# Shaping an antibody against L-rhamnose mutarotase

A tryptophan on a helix of L-rhamnose mutarotase marks this binding site, with aspartates, glutamines and hydrophobic side chains around it. The binder is an antibody Fv.

Target sequence: MNPCLHLAQFAFIYSDNFEAAGHVKSVYLSEKKQEKWMPSTSEKFVYALDLKDDPDLIAQYKAWHAPGQVPAAINASIRDAGIAALEIYLVGNRMFMILTPGPDFDADRKAAADAASEDVQKWEALMWEFQQALPFAAPGQKWVAMDRIYSLAEQI

Starting design: VH: EVQLVQSGAEVKKPGSSVKVSCKASGGSFSDDVYSWVRQAPGQGLEWMGAINPMFDKINYAQKFQGRVTITADESTSTAYMELSSLRSEDTAVYYCARGHLILTYLAYWGQGTLVTVSS VL: NFMLTQPHSVSESPGKTVTISCTRSSGDIGETKVQWYQQRPGSAPTTVIYENDKRASGVPDRFSGSIDSSSNSASLTISGLKTEDEADYYCQSSDYSHREMVFGGGTKLTVL

Backbone model:
Amino acid sequence: MNPCLHLAQFAFIYSDNFEAAGHVKSVYLSEKKQEKWMPSTSEKFVYALDLKDDPDLIAQYKAWHAPGQVPAAINASIRDAGIAALEIYLVGNRMFMILTPGPDFDADRKAAADAASEDVQKWEALMWEFQQALPFAAPGQKWVAMDRIYSLAEQI
Amino acid sequence: EVQLVQSGAEVKKPGSSVKVSCKASGGSFSDDVYSWVRQAPGQGLEWMGAINPMFDKINYAQKFQGRVTITADESTSTAYMELSSLRSEDTAVYYCARGHLILTYLAYWGQGTLVTVSS
Amino acid sequence: NFMLTQPHSVSESPGKTVTISCTRSSGDIGETKVQWYQQRPGSAPTTVIYENDKRASGVPDRFSGSIDSSSNSASLTISGLKTEDEADYYCQSSDYSHREMVFGGGTKLTVL
């Protein structure tokens, strides 16, 4: 399995979530016809991945993600995918990525674009030199989707 | 086998520029980082900058920012360093050195290029 | 930016052991890896120790590297000194926040 397709796995997981909400899609169509109060919702997708537990490699990884240091083609790929925000957080060697999709986000389109991009594939190969899979990741999986287990908004 | 072969010695006048080449053979040119390190007569090693050809990513030592230009040509597997506004203090042997992108050391060194700046 | 400080020169007799120090001025020596290069007169440098304590290919096991957090320093130790060990030795580390490699000032080893 090619580790350079980890963003494709995000897209695949995201696409499966859309399919699982098929009945809800019908309700959303009804609500769109009531435009004046239809909520503007922005889902967040949260993923986890580790870095190799080596201070030198962690420092290099952070330096690659400093402002202005990520290659322009990578930033463009993220923006072209319709991603409204993408942030990565680190504690020790453990990372969390928060992805906020925009209205034009299409997981399958991003997966296809990434698979076809030499620049994205080179970057993913470099990032894998710093990263390591979580113990429970599927073969070839890089970033693992996290379940939301609590939301204050869902509490009465 | 990895080898780095540099261009020949040069004698330059103050205020001119010099461009030193470093031809790499063996391994994949784009998988490595190419650093330039100089050594003035009787002095220590001084890192000048490096290029990562895979991403066309260039870093310069602060001391040389504005005077040094580092480039690479993947089609010829050659790295270049150009130093402008030469002064007599720039008389040195200029080395290219090659290391893997994520490794922290310079595994292979060229033979060095003597640049003499004299009026 | 940090600096790496080495003694200007050291000397010792054949068969004996010498230690060359490399002291980091700020930040922790353990934050990044330390390398050691050997440069014989008229020659390009070659790697003898990388990643603090690993010997490069072909380097005799009488060369060793170490890190000491309490003195914030790295050390190159050469045992069983031979006349062929007479050279300049440089330590090197990386400053990722400033995107620079940092060399020590160098140590001339004389084998008397």

Every structure and outcome here comes from prediction, not measurement. Numbering is sequential along each chain. Binder residues are marked heavy-chain or light-chain, and unmarked ones, such as that tryptophan, W64, are the target's. Each mutant is made from the running best, initially the starting design, and compared with it.

## The hydrophobic patch and its polar neighbours

Q: Heavy-chain L101 rests against L126, and light-chain R99 hydrogen-bonds to Q69 and the A63 backbone. What does heavy-chain L101→N / light-chain R99→N do?

A: The mutant scores about level with the running best and is not kept. Both asparagines only graze the target, and heavy-chain K57 loses its hydrogen bond to the Q69 backbone. These contacts appear dispensable here.

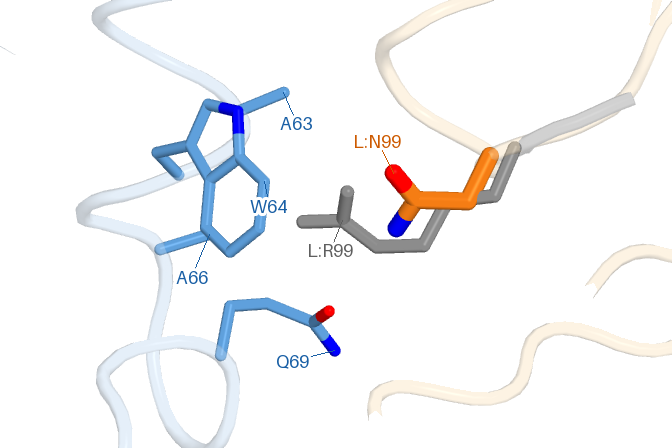
Light-chain R99→N is shown near A63, W64 and Q69, with the old side chain gray, the new one orange and target residues blue. Dashes in these pictures mark polar contacts in a single prediction; the text counts only contacts that most of the models share.

Q: Heavy-chain F55 lies against P71, K122, W123 and L126. Heavy-chain I102 touches E129 and F130, and its backbone hydrogen-bonds to Q60. How does heavy-chain F55→A / I102→L fare?

A: It scores far below the running best, and the antibody cannot be placed reliably. Removing a large ring from a hydrophobic patch is a plausible cause, though either mutation could be responsible.

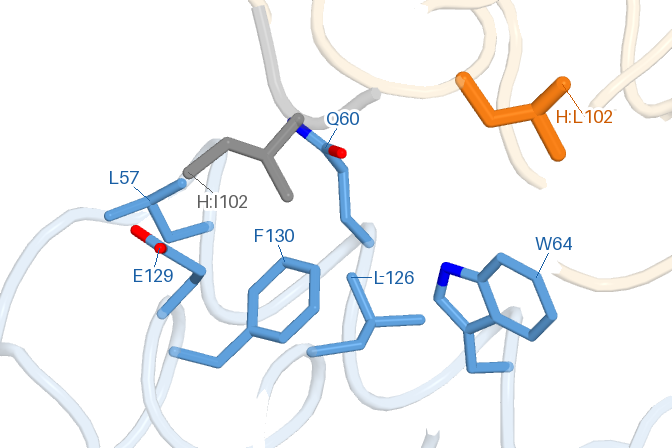
Heavy-chain I102→L is laid onto the earlier design's pose near Q60, E129 and F130.

Q: Heavy-chain K57 touches W64 and hydrogen-bonds to Q69. Light-chain Y96 rests on A59 and hydrogen-bonds to D56 and Q60. What follows from heavy-chain K57→H / light-chain Y96→T?

A: The pair is predicted to weaken binding greatly. No dependable pose emerges, but the shorter side chains may fail to reach their polar partners.

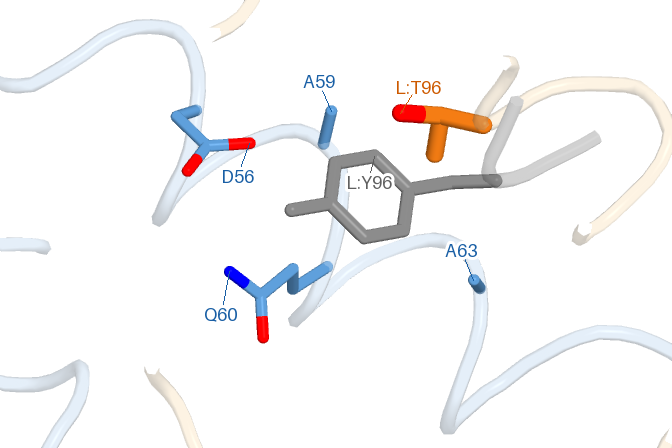
Light-chain Y96→T appears with D56, A59, Q60 and A63.

Q: Light-chain K33 forms a salt bridge with D54 and, like light-chain Y96, contacts D56. What about light-chain K33→R / Y96→M?

A: This mutant comes out far behind in the prediction, with its placement uncertain. Arginine preserves the charge, so suspicion falls more on the lost tyrosine.

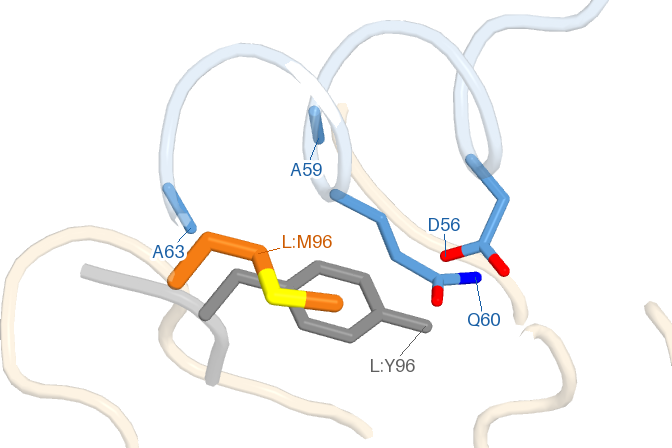
Light-chain Y96→M is drawn beside D56, A59 and Q60.

Q: Light-chain E31 grazes P55 and D56, while light-chain H98 has no consistent contact. Does light-chain E31→L / H98→K matter?

A: Predicted binding is essentially unchanged, and the running best stays. The leucine settles against P55, while the backbone of light-chain K33 loses its hydrogen bond to D56. The gain and loss may cancel.

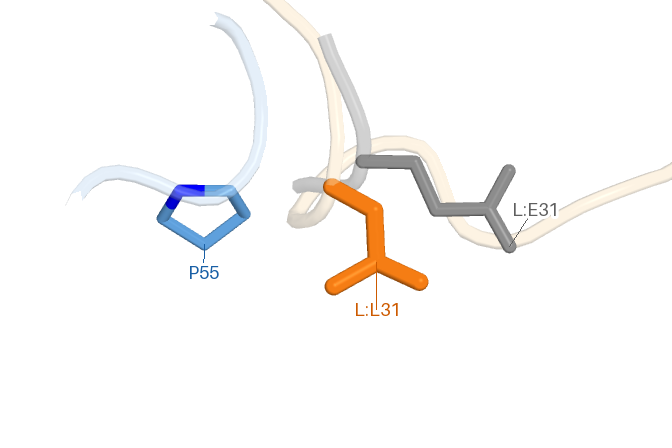
Light-chain E31→L is shown with P55.

Q: Heavy-chain F55 sits against W123 and its neighbours, and light-chain Y96 bonds to D56 and Q60. What happens with heavy-chain F55→L / light-chain Y96→F?

A: It scores far below the running best and yields no trustworthy pose. Although conservative, these mutations remove an aromatic ring and a hydrogen-bonding hydroxyl respectively, and either loss could matter.

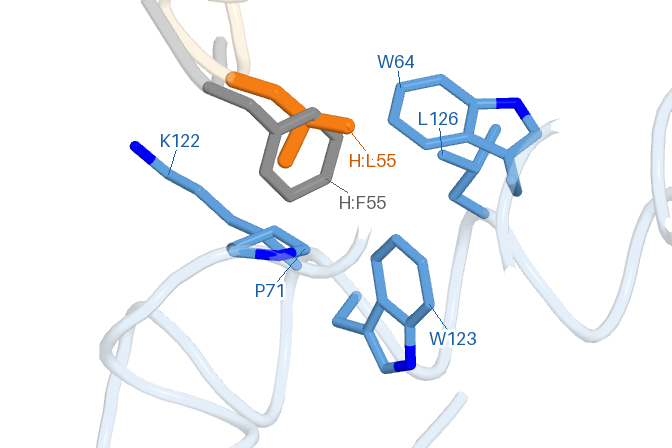
Heavy-chain F55→L appears among P71, K122, W123 and L126.

## Around W64 and Q69

Q: Light-chain R99 hydrogen-bonds to Q69 and the A63 backbone. What does light-chain R99→E do alone?

A: It is predicted to weaken binding. Glutamate only brushes those residues, and heavy-chain K57 loses its bond to the Q69 backbone. The asparagine mutant tolerates the same losses, so the negative charge is the likelier problem.

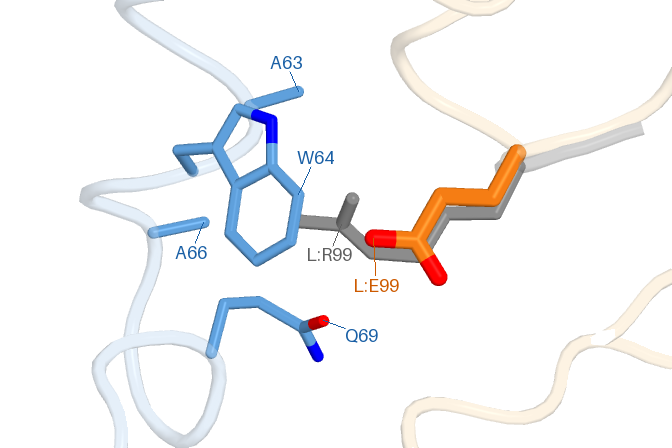
Light-chain R99→E is shown near A63, W64 and Q69.

Q: Heavy-chain N52 scarcely reaches W64, while heavy-chain I102 contacts Q60, E129 and F130. How does heavy-chain N52→F / I102→V compare?

A: It comes out ahead in the prediction and becomes the running best. Both new side chains press against W64, although hydrogen bonds to Q60 and the Q69 backbone are lost. Covering the tryptophan's broad ring probably outweighs those losses, but neither mutation can be credited separately.

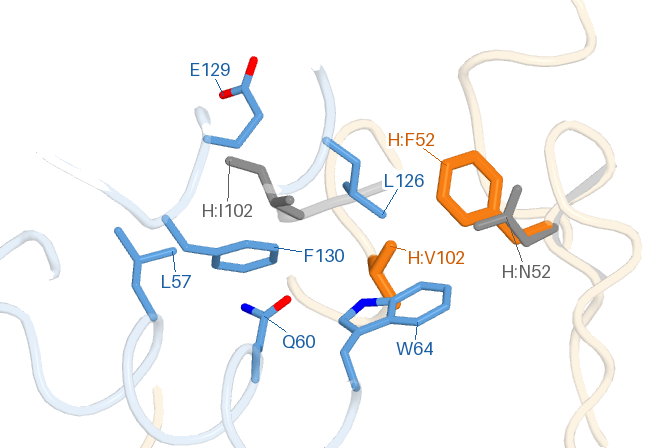
Heavy-chain N52→F / I102→V is drawn with Q60, W64, L126 and F130.

Q: Heavy-chain F55 touches P71, K122, W123 and L126, and light-chain G30 skims P55. What comes of heavy-chain F55→Y / light-chain G30→S?

A: The mutant scores below the running best. The tyrosine hydrogen-bonds to the K122 backbone but leaves P71, the serine still skims P55, and heavy-chain K57 regains its bond to the Q69 backbone. Added hydrogen bonds need not help: shielding a hydroxyl from water may cost more than it returns.

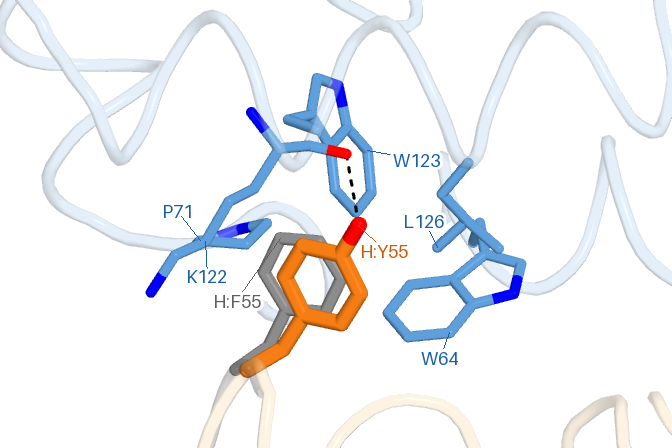
Heavy-chain F55→Y appears with P71, K122, W123 and L126.

Q: Light-chain R99 now rests on Q69 and hydrogen-bonds to it. What is the effect of light-chain R99→W?

A: It is predicted to strengthen binding and is carried forward. The tryptophan lies against A63 and W64, and heavy-chain L101 gains contact with E129. A large, flat ring seems to suit this nonpolar surface better than a flexible, charged chain.

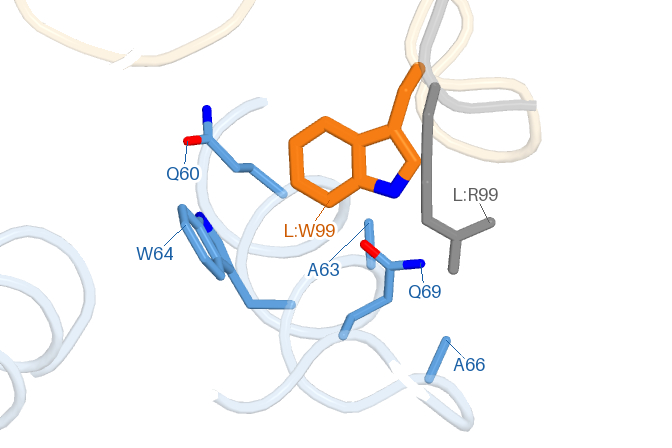
Light-chain R99→W is shown beside Q60, A63, W64 and Q69.

## The aspartates and the adjoining helix

Q: Heavy-chain T104 only grazes D56 and Q60, while light-chain K33 pairs with D54 and touches D56. What does heavy-chain T104→R / light-chain K33→N bring?

A: It scores above the running best and replaces it. The arginine forms salt bridges with D54 and D56 and leans on L57. The asparagine gives up D54 but keeps the backbone hydrogen bond to D56. Arginine's reach across the aspartates probably helps, though the mutations are not tested apart.

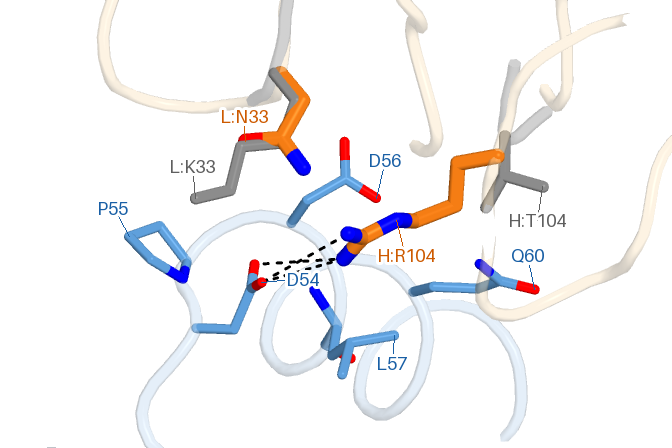
Heavy-chain T104→R / light-chain K33→N is drawn with D54, D56, L57 and Q60.

Q: Heavy-chain R104 bridges D54 and D56, and light-chain Y96 bonds to D56 and Q60. How does heavy-chain R104→G / light-chain Y96→D fare?

A: It falls far behind in the prediction. Neither new residue keeps a stable contact. Glycine cannot form the salt bridges, and the target's acidic patch may repel the added aspartate.

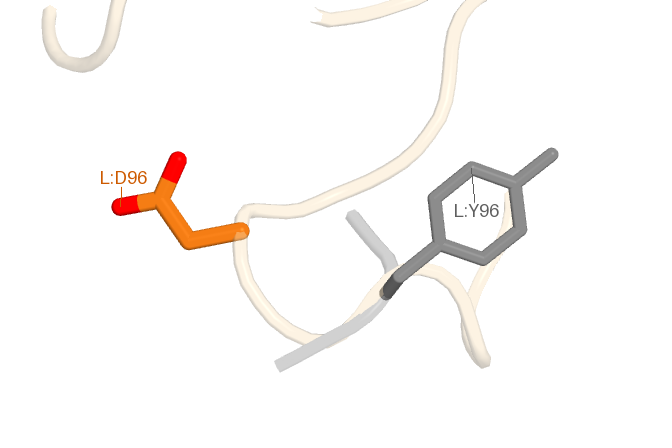
Light-chain Y96→D is shown with the old binder laid onto the new pose and no target residue drawn.

Q: With those same residues meeting at D56, what about heavy-chain R104→K / light-chain Y96→M?

A: This pair scores below the running best. Lysine only brushes D56 and L57, while methionine lies along A59, Q60 and A63 without hydrogen bonds. Positive charge and bulk alone apparently cannot replace arginine's forked tip and tyrosine's hydroxyl.

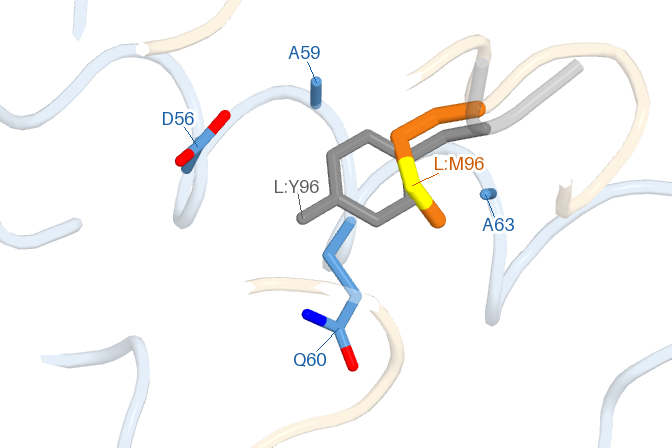
Light-chain Y96→M appears with D56, A59, Q60 and A63.

Q: Light-chain N33 contacts D56, and light-chain W99 now spans Q60, A63 and W64 while hydrogen-bonding to Q69. What follows from light-chain N33→K / W99→L?

A: The mutations are predicted to weaken binding sharply. Leucine touches only Q69. The restored lysine pairs with D54, while heavy-chain R104 loses D54 and L57. Reduced coverage and competition between the positive side chains may both contribute.

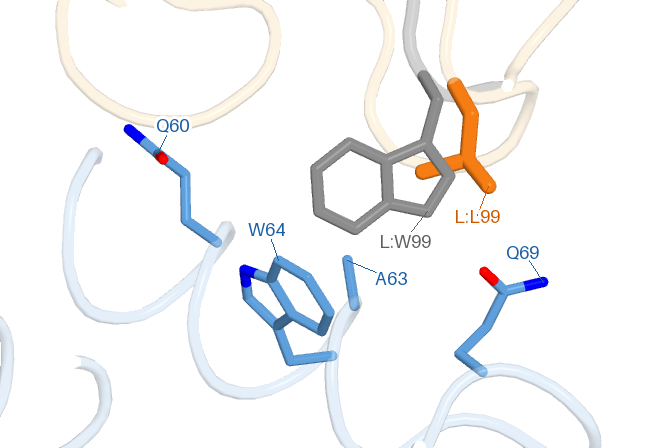
Light-chain W99→L is drawn near Q60, A63, W64 and Q69.

Q: Heavy-chain R104 engages the aspartates, and light-chain W99 covers the surface around W64. What does heavy-chain R104→G / light-chain W99→E do?

A: The mutant scores far below the running best. Glycine makes no lasting contact, and glutamate merely skims A63 and Q69. Losing salt bridges and aromatic packing together is the likely cause.

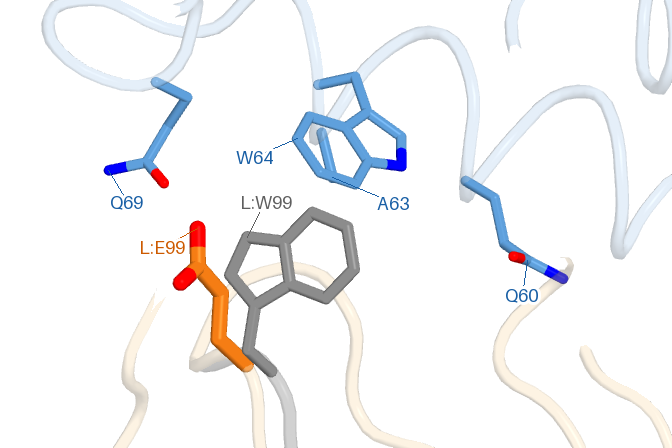
Light-chain W99→E is shown with Q60, A63, W64 and Q69.

Q: Light-chain G30 grazes P55, and light-chain Y96 contacts D56, A59 and Q60. How does light-chain G30→E / Y96→V compare?

A: It comes out far behind in the prediction. Valine touches A59 and Q60 without hydrogen bonds, glutamate only grazes P55, and heavy-chain R104 loses its bridge to D54. The missing tyrosine, the extra negative charge or both may be responsible.

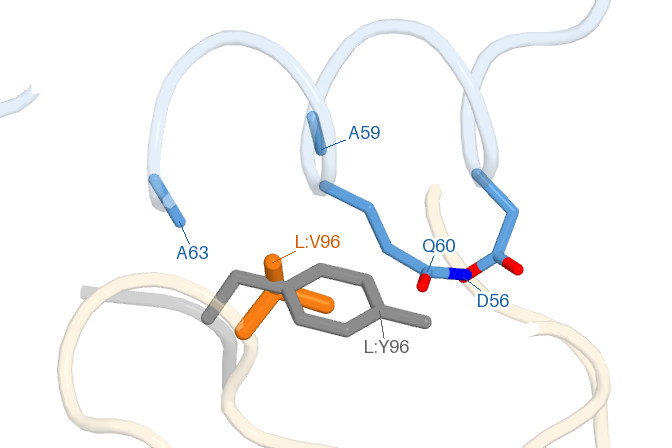
Light-chain Y96→V appears beside D56, A59 and Q60.

Q: Heavy-chain Y105 has no consistent target contact. What happens with heavy-chain Y105→P?

A: It scores about the same, so the running best stands. Proline makes no regular contact either, and the loop seems to tolerate its rigidity.

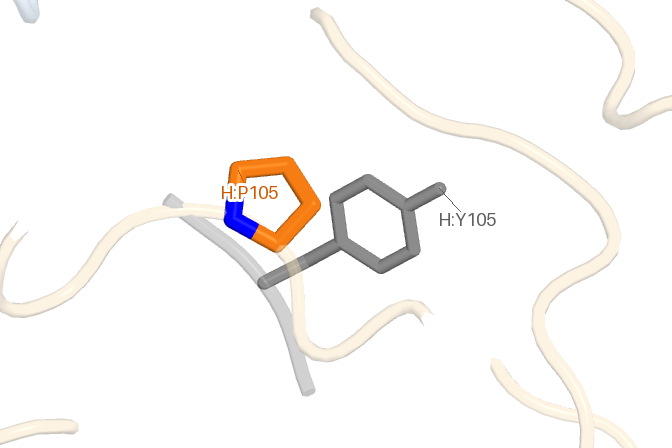
Heavy-chain Y105→P is shown with no target residue close enough to draw.

## The whole interface

The best design overall carries heavy-chain N52→F / I102→V / T104→R and light-chain K33→N / R99→W. It scores far above the starting design, and its interface is predicted with confidence.

Final design: VH: EVQLVQSGAEVKKPGSSVKVSCKASGGSFSDDVYSWVRQAPGQGLEWMGAIFPMFDKINYAQKFQGRVTITADESTSTAYMELSSLRSEDTAVYYCARGHLVLRYLAYWGQGTLVTVSS VL: NFMLTQPHSVSESPGKTVTISCTRSSGDIGETNVQWYQQRPGSAPTTVIYENDKRASGVPDRFSGSIDSSSNSASLTISGLKTEDEADYYCQSSDYSHWEMVFGGGTKLTVL

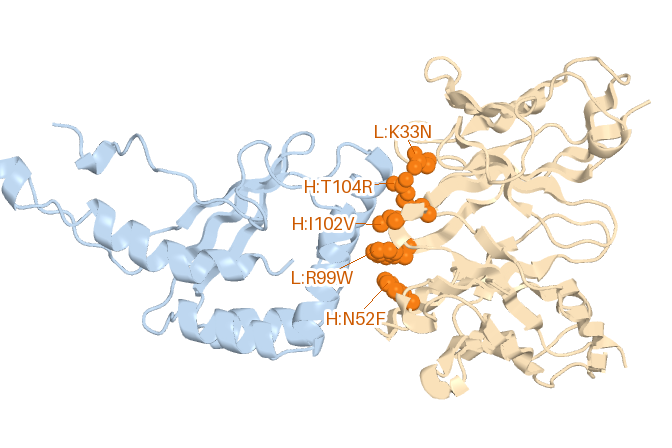
The final complex shows the target in pale blue and the binder in pale orange, with side chains that differ from the start as orange spheres.

The predictions favor aromatic rings around W64: tryptophan at light-chain 99, whose benefit is isolated, and phenylalanine at heavy-chain 52, introduced with valine at heavy-chain 102. They also favor keeping heavy-chain F55 against K122, W123 and L126. Heavy-chain M54, K57 and L101 add supporting contacts.

At the acidic end, they favor arginine at heavy-chain 104 reaching D54 and D56, a neutral asparagine at light-chain 33, and tyrosine at light-chain 96 bonding to D56 and Q60. Every mutant replacing that tyrosine or heavy-chain F55 scores lower, although each carries a second mutation.

The predictions argue against shrinking these aromatic residues, shortening the arginine or putting an acidic side chain at light-chain 99. More tentatively, they disfavor added negative charge near the aspartates and a lysine that competes with the arginine for D54.